The target is an RWD domain-containing protein from Treponema parvum.

Target sequence: MEILELRQIKRTQEELYYRRKFSAEAAVSVPNSTLELPILFTIETGPLGNKEVEITFLKAPDYPLIPIKNALSQMILTMDSEGKLP

Starting nanobody, numbered sequentially along the chain: QVQLVESGGGLVQAGGSLRLSCAASGFTSPISIARWYRQAPGKEREWVAAIEIGDGNTYYADSVKGRFTISRDNAKNTVYLQMNSLKPEDTAVYYCNVEQSISWFTSNNYWGQGTQVTVSA

Backbone model:
Amino acid sequence: MEILELRQIKRTQEELYYRRKFSAEAAVSVPNSTLELPILFTIETGPLGNKEVEITFLKAPDYPLIPIKNALSQMILTMDSEGKLP
Amino acid sequence: QVQLVESGGGLVQAGGSLRLSCAASGFTSPISIARWYRQAPGKEREWVAAIEIGDGNTYYADSVKGRFTISRDNAKNTVYLQMNSLKPEDTAVYYCNVEQSISWFTSNNYWGQGTQVTVSA
Repeated sequence: MEILELRQIKRTQEELYYRRKFSAEAAVSVPNSTLELPILFTIETGPLGNKEVEITFLKAPDYPLIPIKNALSQMILTMDSEGKLP
Repeated sequence: QVQLVESGGGLVQAGGSLRLSCAASGFTSPISIARWYRQAPGKEREWVAAIEIGDGNTYYADSVKGRFTISRDNAKNTVYLQMNSLKPEDTAVYYCNVEQSISWFTSNNYWGQGTQVTVSA
């Protein structure tokens, strides 16, 4: 399983500086297919400056949730550190 | 002990309306998102709508946008799908799906058994 890309990333909530919410379309390669998953994700900055990512699937993926959430979280945090999120 | 009980399906004429209910019980942690799916005979299961339980934000497939409304009653732990202007192509078994958040990275998915909706011409 591999996260291919996140497309059409948009900010969807504006009121809190420590919590940023986004929508996106995730392209995910799994054995024998590619999943197109509309997702919501939230990046929350904790009191120690640590960032945590919560991912919600608008459509439940046909793949185990823990591995796919972990892989998406890693990609999201990397993109955030590189200034690639809106 | 986790249960999703769907109700409200039936036979209706084209142009009519139905309201589906999904009552959730036995959950020890909050539900984060609820979804409706449908599956017509010989077709793949199709996502219809989703609602974030906390914020109340709603999302729809293009095929139902403007005709269907997803809503929730958090006091009753129940999710609804109001279906208006029904068409024969809406005929399907409708399934409730909920995601229970356990932690930031961990969640469980649950499915109901489905309720039949039949729309006659």

All structures and binding outcomes here are computed predictions, not laboratory measurements.

## Variant 1: Y59F/W104Q

Tyr59 lies in the nanobody's CDR2 and Trp104 in CDR3. The starting design has no reliable pose, so neither has known contacts.

The predicted effect is positive, and this variant becomes the parent. Phe59 rests against target Leu40 and Leu58, a natural setting for a nonpolar ring, while Gln104 hydrogen-bonds to the backbone of target Val53. Either substitution, or both, could account for the gain.

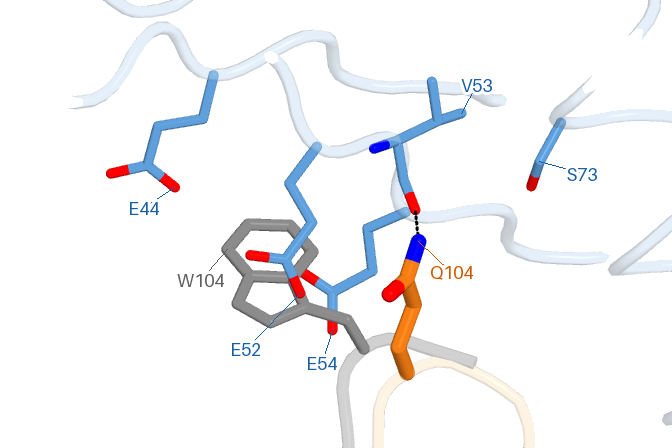
W104Q, with the old side chain gray, the new one orange, and target Glu44, Glu52, Val53, Glu54 and Ser73 blue. Here and below, any dashes link polar atoms that lie close in one sampled model; only those that persist from model to model count as bonds in the text.

## Variant 2: I33V/N57Y

Ile33 in CDR1 contacts target Thr56 and Leu58, and Asn57 in CDR2 grazes target Lys21.

The predicted effect is neutral, so the parent stays. Val33 keeps only Thr56, but the nanobody's Ala50 now meets Leu58. Tyr57 reaches target Thr12, Ser23 and Leu40, showing that added contact need not improve a design.

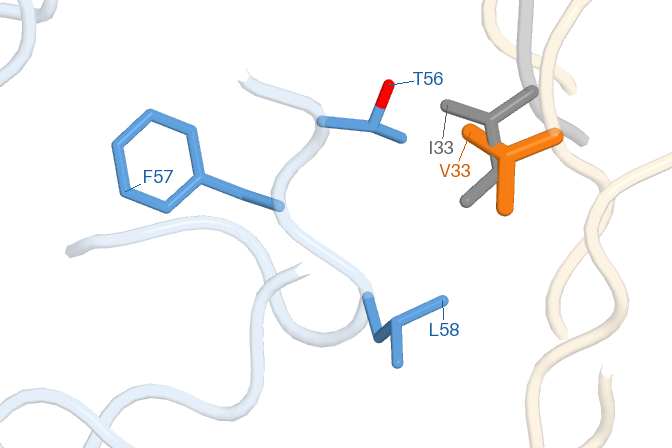
I33V beside target Thr56, Phe57 and Leu58.

## Variant 3: F105H

Phe105 in CDR3 lies against Lys69 and Asn70 on a target helix.

Histidine has a negligible predicted effect and is not kept. It only brushes target Val53, Ile66, Lys69, Asn70 and Ser73, so a smaller, more polar ring seems to be tolerated.

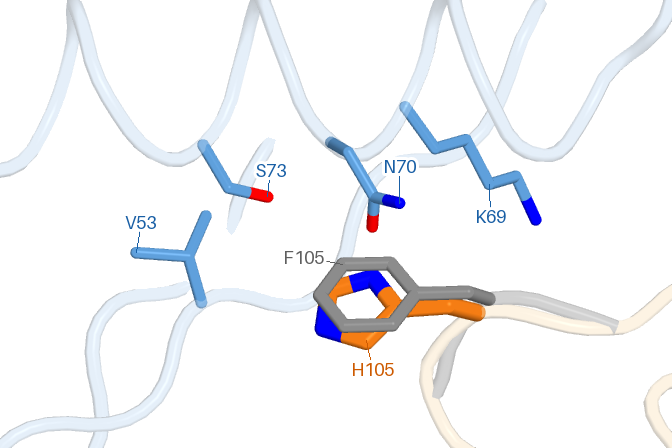
F105H with target Val53, Lys69, Asn70 and Ser73.

## Variant 4: E99I

Glu99 in CDR3 forms a salt bridge with target Lys69.

The predicted effect is strongly negative, and the parent is unchanged. No reliable pose remains. Isoleucine cannot pair with the lysine's charge, which suggests that the bridge helps anchor the loop.

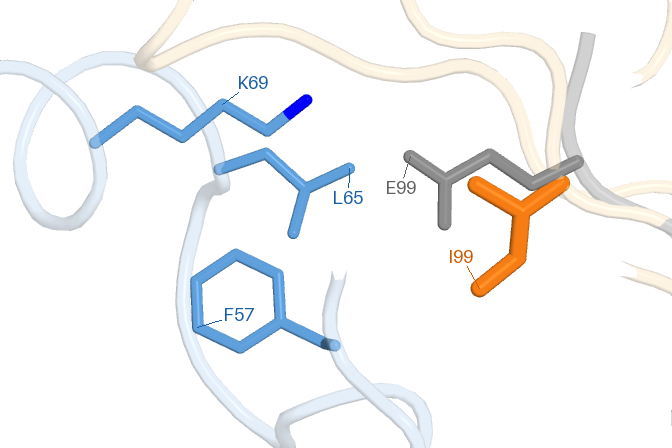
E99I laid onto the parent's pose, with target Phe57, Leu65 and Lys69.

## Variant 5: F105W

Tryptophan enlarges the CDR3 ring that rests on target Lys69 and Asn70.

This has a negative predicted effect and is dropped. Trp105 keeps both contacts, but the nanobody's Arg35 loses its packing on target Lys59. The extra bulk may shift how the nanobody sits.

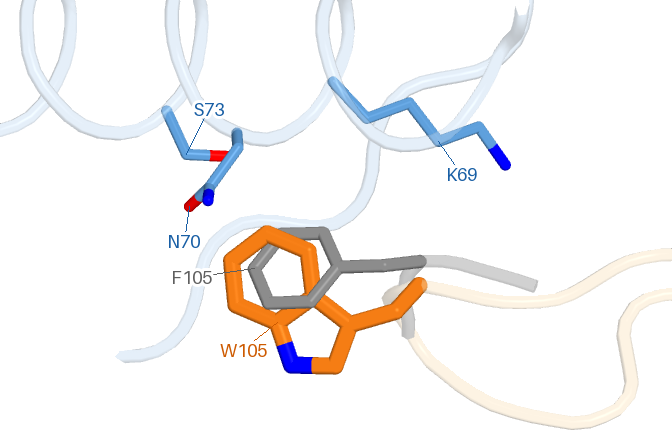
F105W beside target Lys69, Asn70 and Ser73.

## Variant 6: T106D

Thr106 in CDR3 makes only glancing contact with target Ile66.

Here the predicted effect is positive, and Asp106 joins the parent. It fits more closely against Ile66. Aspartate is an unusual partner for a hydrophobic side chain and forms no salt bridge here, so the contacts explain the gain only in part.

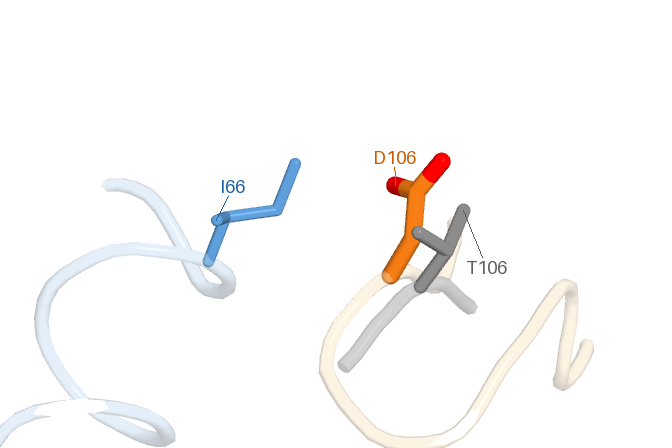
T106D next to target Ile66.

## Variant 7: Q104Y

Gln104 in CDR3 hydrogen-bonds to the backbone of Val53, in a target strand.

A large negative effect is predicted, so glutamine stays. Tyr104 finds no stable contact, and neighboring Phe105 loses a contact with target Ser73. The rigid ring probably cannot take up glutamine's bonding position.

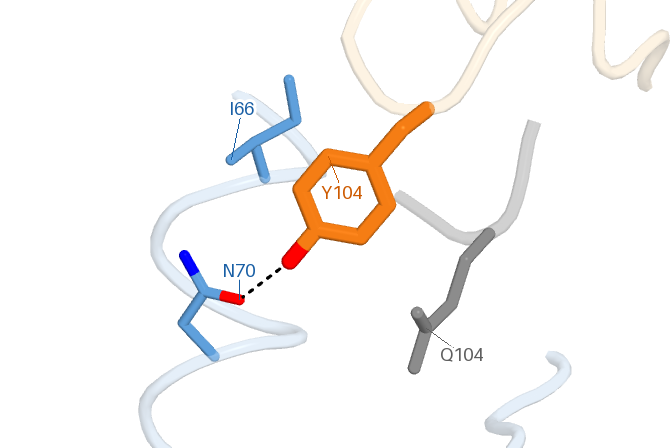
Q104Y with target Ile66 and Asn70, the parent laid onto the variant's pose.

## Variant 8: Q100E

Gln100 in CDR3 has no lasting contact with the target.

The predicted effect is positive, and Glu100 is carried forward. It makes no lasting contact either, so the contacts do not explain the result. Longer-range electrostatics or a change in loop shape are possibilities.

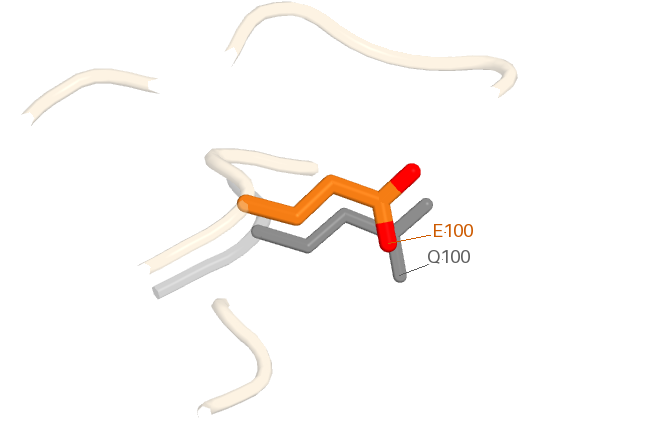
Q100E, with no target residue close enough to draw.

## Variant 9: R35K

Arg35 in CDR1 hydrogen-bonds to the backbone of target Phe57 and Leu58 and lies against target Lys59 and Ala60.

Lysine's predicted effect is sharply negative, and Arg35 is retained. The model no longer settles on a pose. Positive charge alone appears insufficient: arginine's flat guanidinium group can donate hydrogen bonds across a span that lysine's single amine cannot cover.

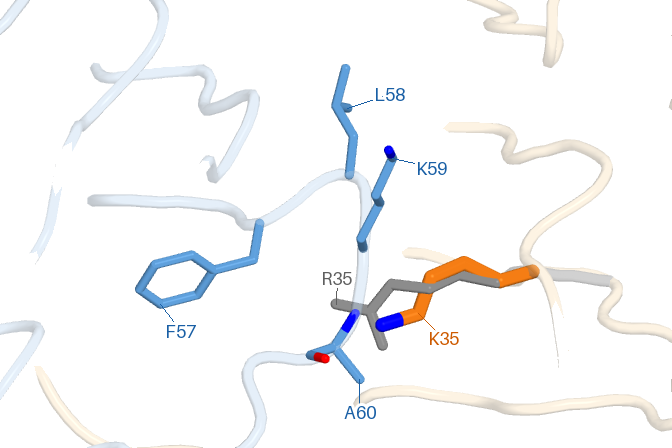
R35K laid onto the parent's pose, with target Phe57, Leu58, Lys59 and Ala60.

## Variant 10: Q104D

Aspartate replaces the CDR3 glutamine that bonds to the backbone of target Val53.

The predicted effect is strongly negative, leaving the parent as it was. The bond is gone, and Asp104 sits near target Glu52 and Glu54, where like charges probably repel.

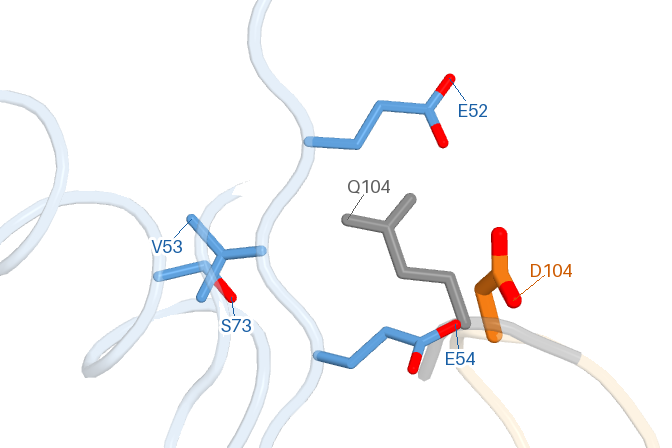
Q104D among target Glu52, Val53, Glu54 and Ser73.

## Variant 11: D55K/E99N

Asp55 in CDR2 forms a salt bridge with target Lys21, as Glu99 in CDR3 does with target Lys69.

Together the substitutions have a large negative predicted effect, and neither is kept. No dependable pose is found. One charge is reversed and the other removed, so their shares cannot be separated, though E99I suggests that losing Glu99 could be enough.

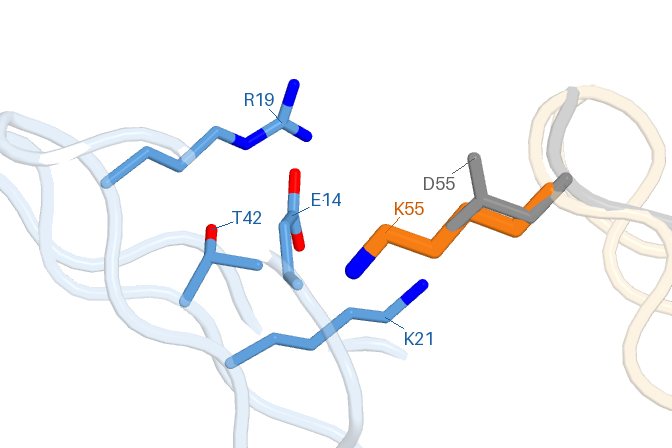
D55K laid onto the parent's pose, with target Glu14, Arg19, Lys21 and Thr42.

## Variant 12: S107F

Ser107 in CDR3 hydrogen-bonds to target Lys69.

The predicted effect is markedly negative, and serine remains. Phe107 packs against target Leu65 and Lys69 but gives up the hydrogen bond. Gln104 also loses its bond to target Val53, and Phe105 leaves target Lys69 and Ser73, suggesting that the large ring displaces the loop.

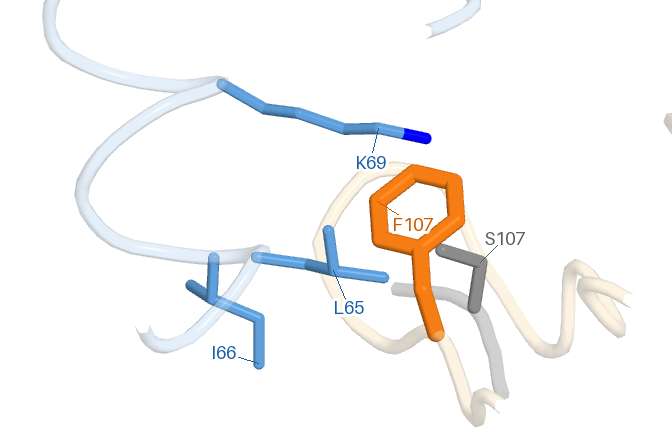
S107F with target Leu65, Ile66 and Lys69.

## Variant 13: R35E

This substitution reverses the charge of the CDR1 arginine that lies along target Phe57 to Ala60.

A strongly negative effect is predicted, and the variant is discarded. As with lysine, there is no reliable pose. Glutamate cannot donate hydrogen bonds to backbone carbonyls, which may explain the loss.

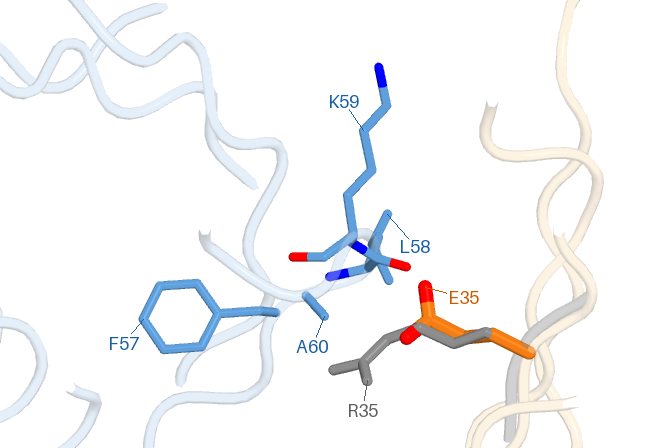
R35E laid onto the parent's pose, with target Phe57, Leu58, Lys59 and Ala60.

## Variant 14: I33V

Valine alone now replaces the CDR1 isoleucine that touches target Thr56 and Leu58.

The predicted effect is again neutral, and the parent keeps Ile33. Val33 holds Thr56 while the nanobody's Ala50 picks up Leu58, perhaps compensating for the missing methyl group.

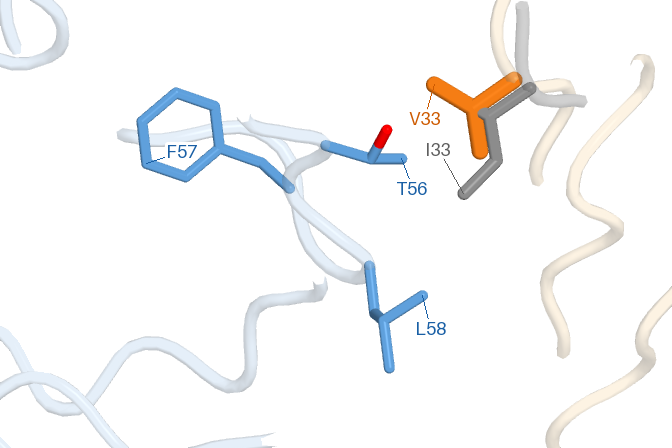
I33V with target Thr56, Phe57 and Leu58.

## Variant 15: N57G

Asn57 in CDR2 lightly touches target Lys21.

Removing its side chain has a positive predicted effect, giving a new parent. Gly57 has no steady target contact. Its flexibility might help CDR2 settle, but the contacts offer no direct explanation.

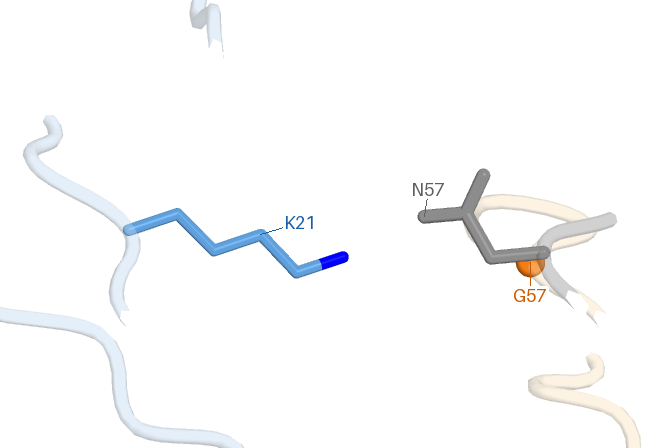
N57G near target Lys21.

## Variant 16: F105W

In the current parent, Phe105 of CDR3 rests on target Lys69, Asn70 and Ser73.

This time tryptophan's predicted effect is strongly negative, and phenylalanine stays. Trp105 touches the same residues, but the nanobody's Ser107 loses its hydrogen bond to Lys69. In both backgrounds, the larger ring seems to disturb contacts elsewhere.

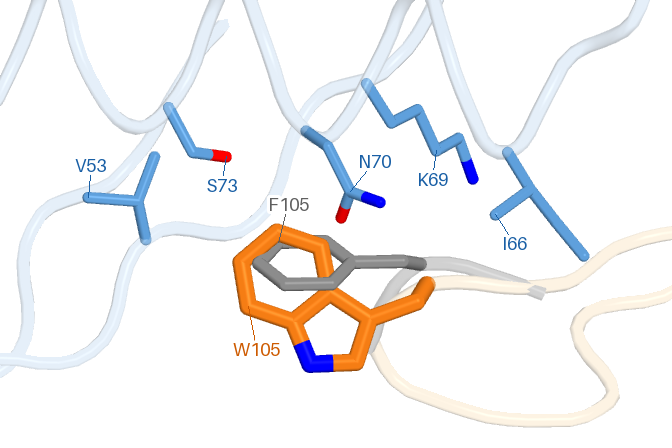
F105W with target Val53, Ile66, Lys69, Asn70 and Ser73.

## Variant 17: Q104I

A branched, nonpolar side chain replaces Gln104, the CDR3 partner of target Val53's backbone.

The predicted effect is negative, so the parent stands. Ile104 packs against target Glu52 and Val53, which apparently does not make up for the lost hydrogen bond.

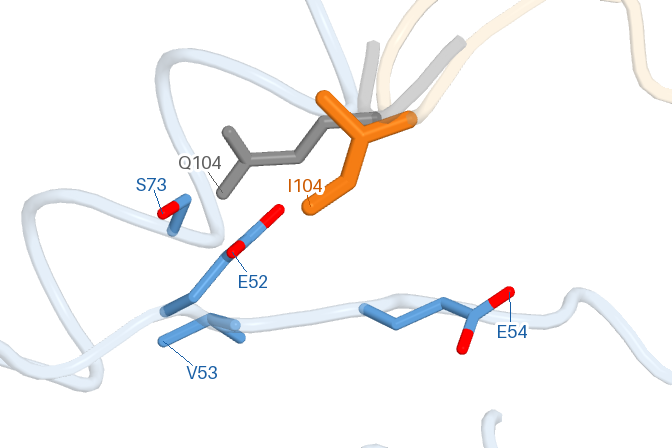
Q104I beside target Glu52, Val53, Glu54 and Ser73.

## Variant 18: I33F

An aromatic ring replaces Ile33 of CDR1, which contacts target Thr56 and Leu58.

The predicted effect is large and negative, and the substitution is not kept. Phe33 retains both contacts, but Arg35 loses its packing on target Lys59 and Ser107 its bond to target Lys69. Since valine is tolerated, excess bulk is the likely cause.

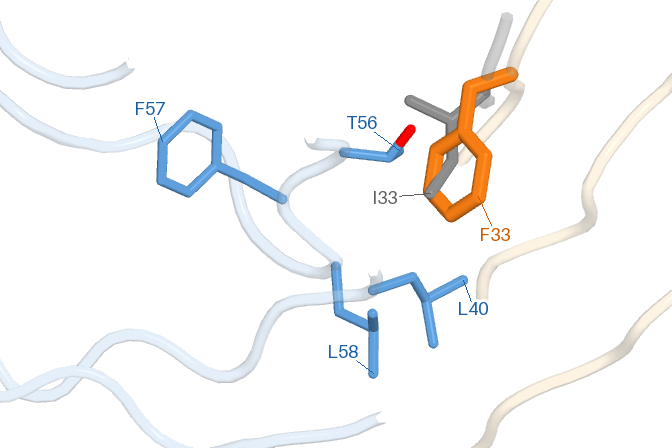
I33F with target Leu40, Thr56, Phe57 and Leu58.

## What this target wants from a binder

The best design is variant 15, carrying N57G/Y59F/Q100E/W104Q/T106D. It has a confidently modelled interface and is predicted to bind far better than the start.

Final sequence: QVQLVESGGGLVQAGGSLRLSCAASGFTSPISIARWYRQAPGKEREWVAAIEIGDGGTFYADSVKGRFTISRDNAKNTVYLQMNSLKPEDTAVYYCNVEESISQFDSNNYWGQGTQVTVSA

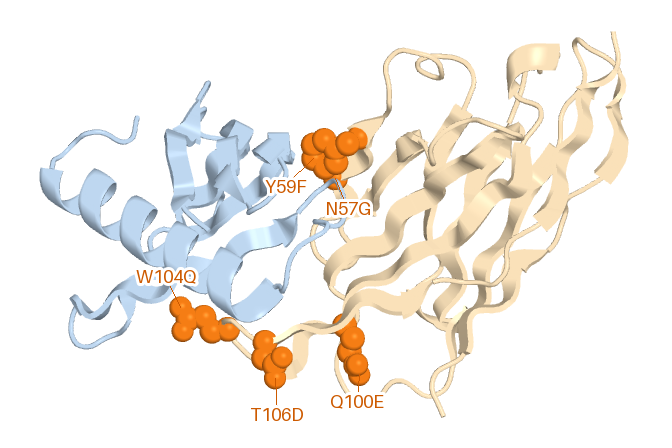
The final complex, with the target pale blue, the nanobody pale orange and the substituted side chains as orange spheres.

The predictions favor hydrogen bonds to the target's exposed backbone. Nanobody Arg35 engages Phe57 and Leu58, and Gln104 engages Val53; every replacement tried for either fares worse. Framework residues Tyr37 and Trp47, never varied, add backbone bonds to target Ala60 and Leu58.

They also favor acidic partners for the target's basic residues. Nanobody Glu99 pairs with Lys69, supported by a hydrogen bond from the small Ser107. In CDR2, Glu52 pairs with target Lys21 and Asp55 with target Arg19 and Lys21, though neither was tested alone.

Packing centers on target Leu58, which meets nanobody Ile33, Trp47, Ala50 and Phe59. Position 33 suits isoleucine or valine, and position 105 suits phenylalanine or histidine against the target helix. Gly57, Glu100 and Asp106 are each favored, for less clear reasons.

The predictions argue against bulkier side chains at nanobody positions 33, 105 and 107, against negative charge at 104 beside target Glu52 and Glu54, and against trading a hydrogen bond or salt bridge for nonpolar contact.